Nanobody mutations at the surface of putative nuclease p44

The starting design is a nanobody (VHH) set against putative nuclease p44 from Clostridia. Every complex here is modeled, and every binding outcome is a prediction, not a measurement.

Target: MREKVIEQKLRIEVKAKGGLALKFTSPGMAGVPDRIVLTSDGRVYFVELKAPGKHLSPRQVKISCLLEKLGHKVWVIDCLEKVEEFVDEIYSP

Starting design: QVQLVESGGGLVQVGGSLRLSCVVSGSGFSLADVGWYRQAPGKRREMVADITSLGITTYAGSVKGRFTISRDNAKKTSYLQMNNVKPEDTGVYYCRLQLRREYWGQGTQVTVSS

Residues are numbered sequentially along each chain, without an antibody scheme. In CDR1, the binder's Leu31 lies against the target's Trp75, Lys82, Glu85 and Phe86, while its Asp33 pairs with target Lys73. CDR2 reaches target Leu56, Val61 and Val76, and CDR3 covers the area around target Glu89. Each candidate mutates the template, the best binder so far.

Q: Binder Ile56 in CDR2 rests on target Val61, and Tyr103 in CDR3 grazes target Glu89. Is isoleucine 56 to lysine, with tyrosine 103 to threonine, a predicted gain, loss or neutral for binding?

A: Neutral. Lys56 still meets Val61, probably through its hydrocarbon stem, and Thr103 gives up only a marginal contact. The template stays.

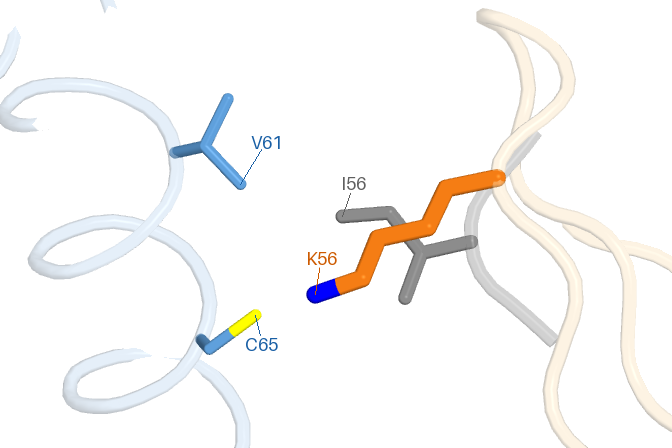
Isoleucine 56 to lysine near target Val61 and Cys65, with the old side chain gray, the new one orange and target residues blue. Here and below, any dashes link polar atoms that lie close in one sampled model; the description keeps to bonds found in a majority of the models.

Q: Binder Ser30 in CDR1 brushes target Lys82 and Glu85. Would serine 30 to lysine, with tyrosine 103 to aspartate, tighten or loosen the modeled grip?

A: Loosen it. Lys30 forms a salt bridge with target Glu81, and Asp103 has no lasting contact. An acid near Glu89 may be unwelcome, but either mutation could be responsible.

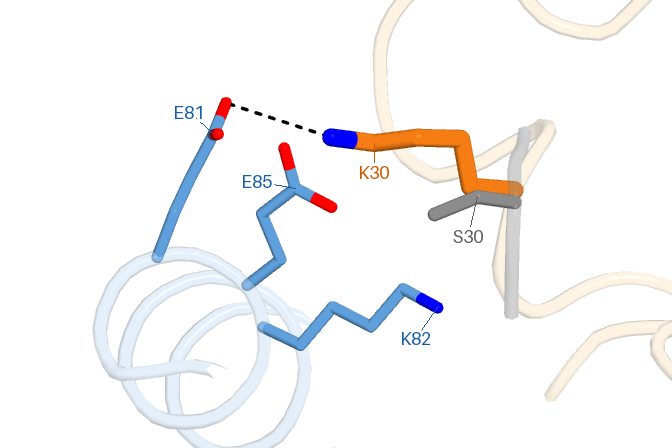
Serine 30 to lysine near target Glu81, Lys82 and Glu85.

Q: Binder Leu31 sits among target Trp75, Lys82, Glu85 and Phe86, with a backbone hydrogen bond to Lys73. Does leucine 31 to histidine improve predicted binding?

A: No, it is far worse. His31 keeps the backbone bond but loses Glu85 and Phe86, and CDR2 loses target Val61 and Val76. A flat, polar ring probably suits this greasy patch poorly.

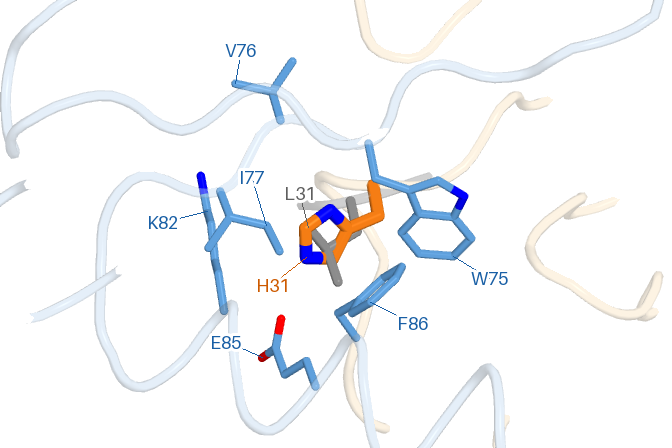
Leucine 31 to histidine near target Trp75, Lys82, Glu85 and Phe86.

Q: If we mutate isoleucine 56 to leucine, where the binder touches target Val61, do we lose predicted affinity?

A: No, it is kept. Leu56 adds target Cys65 with no clear benefit, suggesting a tolerant position. Isoleucine remains in the template.

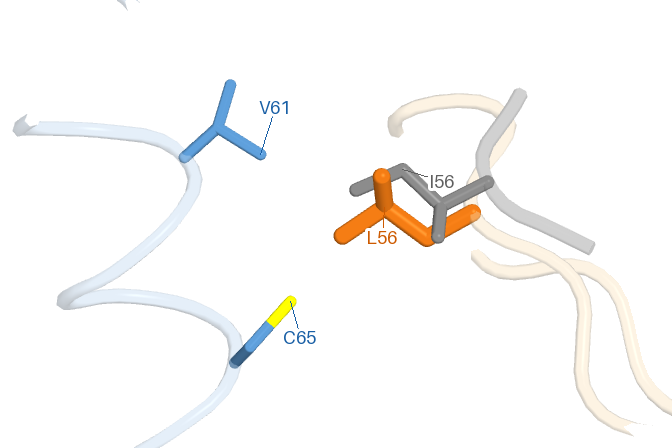
Isoleucine 56 to leucine near target Val61 and Cys65.

Q: Binder Leu31 adjoins target Trp75, and Ser53 in CDR2 just reaches target Lys73. Is leucine 31 to isoleucine, with serine 53 to aspartate, a predicted gain, loss or neutral?

A: A loss. Ile31 preserves leucine's contacts, while Asp53 only skims target Lys73, Val76 and Lys82. A charge without a salt bridge may be costly, though neither mutation is isolated.

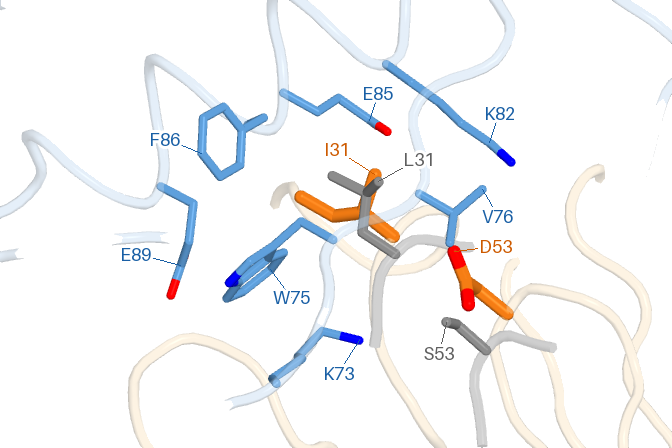
Leucine 31 to isoleucine and serine 53 to aspartate near target Lys73, Trp75, Val76 and Lys82.

Q: Binder Leu99 in CDR3 leans on target Trp75 and Glu89. Would leucine 99 to histidine tighten or loosen the predicted grip?

A: Loosen it greatly. The binder can no longer be placed reliably, so there are no contacts to read. Leucine's shape or nonpolar character seems important beside Trp75.

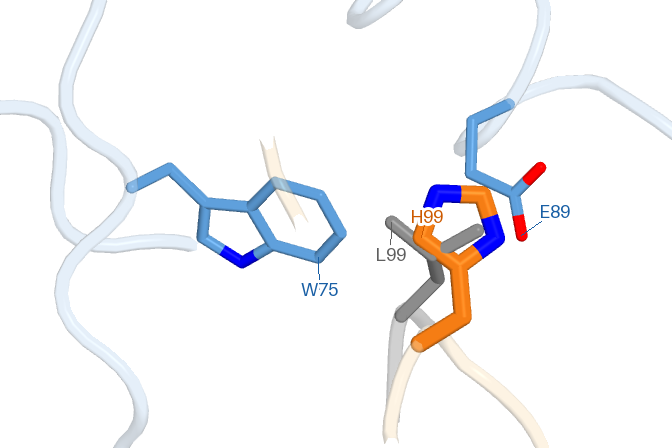
Leucine 99 to histidine near target Trp75 and Glu89.

Q: Binder Ser53 has only that faint contact with target Lys73. Does serine 53 to tryptophan improve predicted binding?

A: No, it is much worse, with no dependable binding arrangement. The large indole may not fit where serine does.

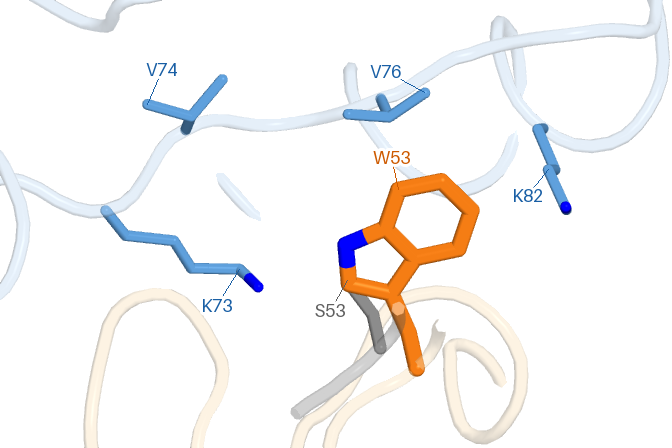
Serine 53 to tryptophan near target Lys73, Val74, Val76 and Lys82.

Q: If we mutate leucine 99 to phenylalanine, against target Trp75 and Glu89, do we lose predicted affinity?

A: Yes, it falls sharply, and the binder's placement is uncertain. With both a polar and a nonpolar ring disfavored, shape probably matters here beyond hydrophobicity.

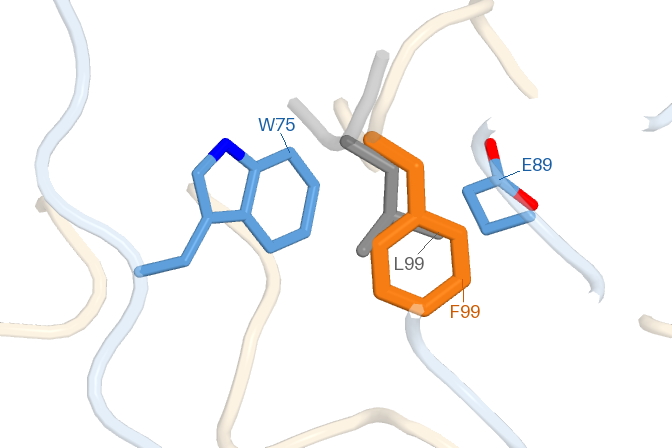
Leucine 99 to phenylalanine near target Trp75 and Glu89.

Q: Binder Asp33 forms a salt bridge with target Lys73 but lies near the like-charged Glu68, and Ile56 touches target Val61. Is aspartate 33 to arginine, with isoleucine 56 to methionine, a predicted gain, loss or neutral?

A: A loss. Arg33 bridges to Glu68 instead of Lys73, and Met56 shifts to target Cys65. Given the earlier tolerance at 56, the lost Lys73 pairing is the likelier cause, though unproven.

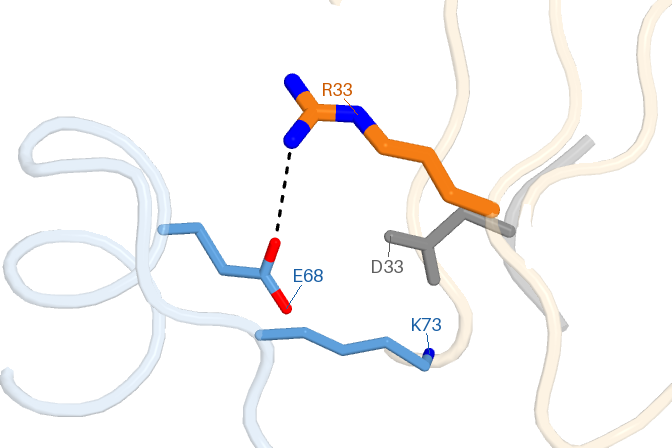
Aspartate 33 to arginine near target Glu68 and Lys73.

Q: Binder Gly28 in CDR1 grazes target Glu85, and Leu31 lies by target Trp75 and Phe86. Would glycine 28 to serine, with leucine 31 to isoleucine, tighten or loosen the modeled grip?

A: Neither, likely, so the template stays. Ser28 remains peripheral. Ile31 keeps Trp75 and reaches target Glu89, but loses Phe86 and the backbone bond. Isoleucine seems tolerable, which points toward Asp53 in the earlier loss.

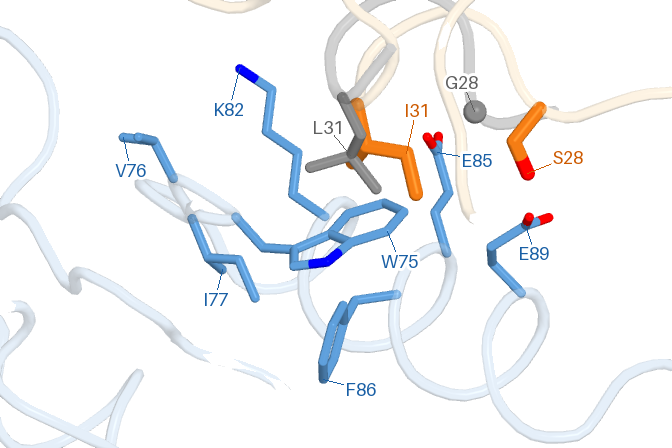
Leucine 31 to isoleucine and glycine 28 to serine near target Trp75, Glu85, Phe86 and Glu89.

Q: Does glycine 28 to glutamate, at that light contact with target Glu85, improve predicted binding?

A: No, it is worse. Glu28 presses against Glu85, and the two acids probably repel.

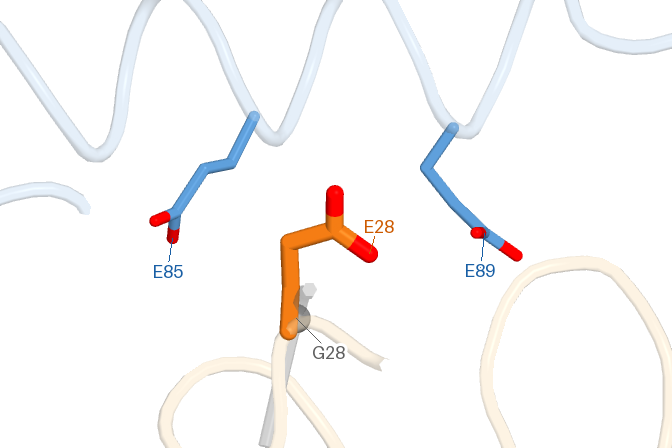
Glycine 28 to glutamate near target Glu85 and Glu89.

Q: Binder Leu54 in CDR2 touches target Leu56 and Val76. If we mutate leucine 54 to glutamine, do we lose predicted affinity?

A: No, we gain it, and this candidate becomes the template. Gln54 touches the same residues, so the contacts do not explain the gain.

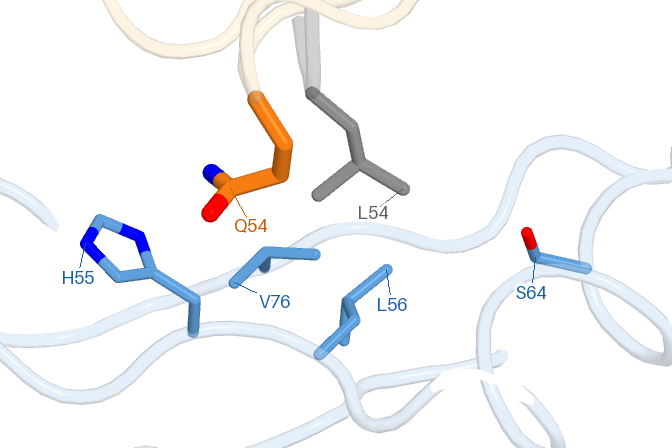
Leucine 54 to glutamine near target Leu56, Ser64 and Val76.

Q: In CDR3, binder Gln98 brushes target Lys73. Binder Arg100 lies along target Tyr45, Glu89 and Ile90, hydrogen-bonds to Glu89 and Ser92, and sits near the like-charged Arg43. Is glutamine 98 to arginine, with arginine 100 to alanine, a predicted gain, loss or neutral?

A: A gain, and both mutations enter the template. Arg98 forms a salt bridge with target Glu68, hydrogen-bonds to the Gly71 backbone and lies against Lys73. Ala100 retains Ile90 and the backbone bond to Glu89, which binder Tyr103 now also hydrogen-bonds. The new bridge and relief from Arg43 may both help, but their shares are unknown.

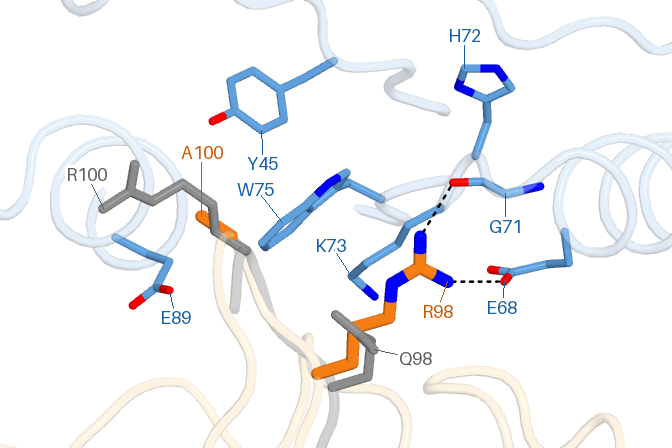
Arginine 100 to alanine and glutamine 98 to arginine near target Tyr45, Glu68, Gly71, Lys73 and Glu89.

Q: Binder Ala32 in CDR1 skims target Lys73, and Tyr103 hydrogen-bonds to target Glu89. Would alanine 32 to valine, with tyrosine 103 to valine, tighten or loosen the predicted grip?

A: Loosen it greatly. Val32 presses on target Lys73 and Trp75, Val103 loses the hydrogen bond, and contacts with target Leu56 and Ile90 disappear. Crowding at 32, the missing bond or both could account for it.

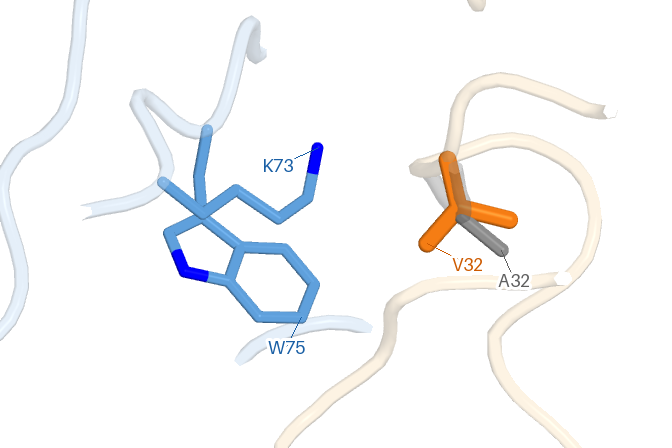
Alanine 32 to valine near target Lys73 and Trp75.

Q: Binder Ala32 is near target Lys73, and Gln54 touches target Leu56 and Val76. Does alanine 32 to serine, with glutamine 54 to tyrosine, improve predicted binding?

A: Yes, and both carry forward. Ser32 still only grazes Lys73, while Tyr54 keeps both contacts and adds target Ser64. The ring plausibly covers more surface, though serine may contribute too.

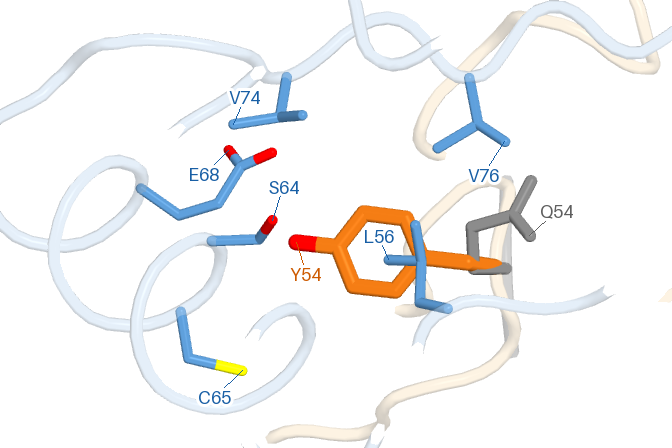
Glutamine 54 to tyrosine near target Leu56, Ser64 and Val76.

Q: Binder Arg101 in CDR3 hydrogen-bonds to the backbone of target Ser92 and Pro93. If we mutate arginine 101 to lysine, do we lose predicted affinity?

A: No, it holds, and the template keeps arginine. Lys101 still bonds to Pro93 and adds a backbone bond to target Glu89. Either long, basic side chain seems to serve.

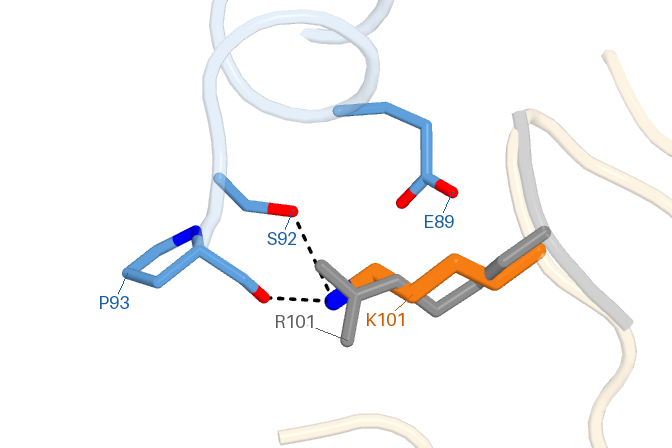
Arginine 101 to lysine near target Glu89, Ser92 and Pro93.

Q: Binder Tyr54 covers target Leu56, Ser64 and Val76. Is tyrosine 54 to aspartate a predicted gain, loss or neutral?

A: A loss. Asp54 hydrogen-bonds to target His55 and the Leu56 backbone but leaves Ser64 and Val76, and binder Tyr103 loses its bond to target Glu89. A short, charged side chain probably cannot replace that coverage.

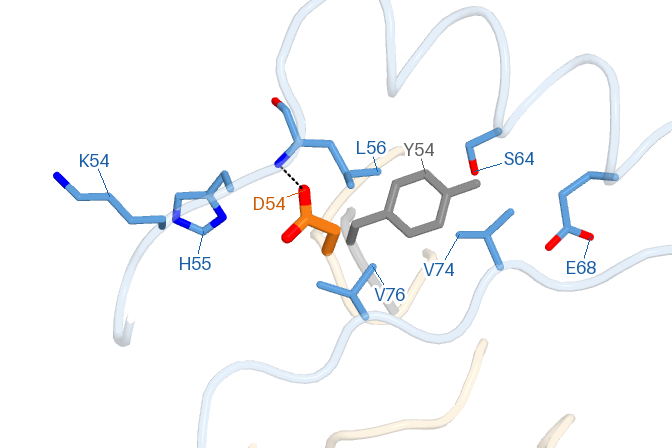
Tyrosine 54 to aspartate near target His55, Leu56, Ser64 and Val76.

The best design carries alanine 32 to serine, leucine 54 to tyrosine, glutamine 98 to arginine and arginine 100 to alanine. It is predicted to bind far better than the start, through a confidently modeled interface.

Final design: QVQLVESGGGLVQVGGSLRLSCVVSGSGFSLSDVGWYRQAPGKRREMVADITSYGITTYAGSVKGRFTISRDNAKKTSYLQMNNVKPEDTGVYYCRLRLAREYWGQGTQVTVSS

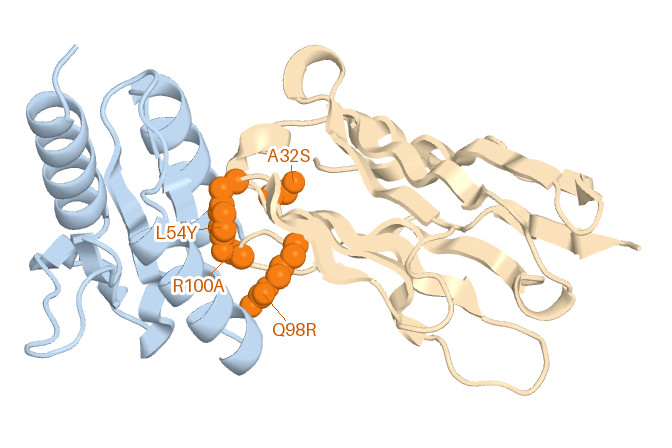
The whole final complex, with the target pale blue, the binder pale orange and side chains that differ from the start as orange spheres.

Against this target, the predictions favor branched aliphatic side chains around its Trp75: leucine at binder position 99, and leucine or perhaps isoleucine at 31. They favor keeping binder Asp33 opposite target Lys73, and pairing Arg98, which reaches target Glu68, with a small Ala100. Position 54 does best with an uncharged side chain that spans target Leu56 and Val76, such as tyrosine alongside Ser32. Binder Tyr103 and a basic residue at 101 supply hydrogen bonds around target Glu89 and Pro93, while 56 is fairly forgiving.

The predictions disfavor histidine at binder position 31, rings at 99, tryptophan at 53, and acids at 28 or 54. Aspartate at 53 or 103, arginine at 33 and valine at 32 or 103 are also suspect, though each is seen only alongside another mutation.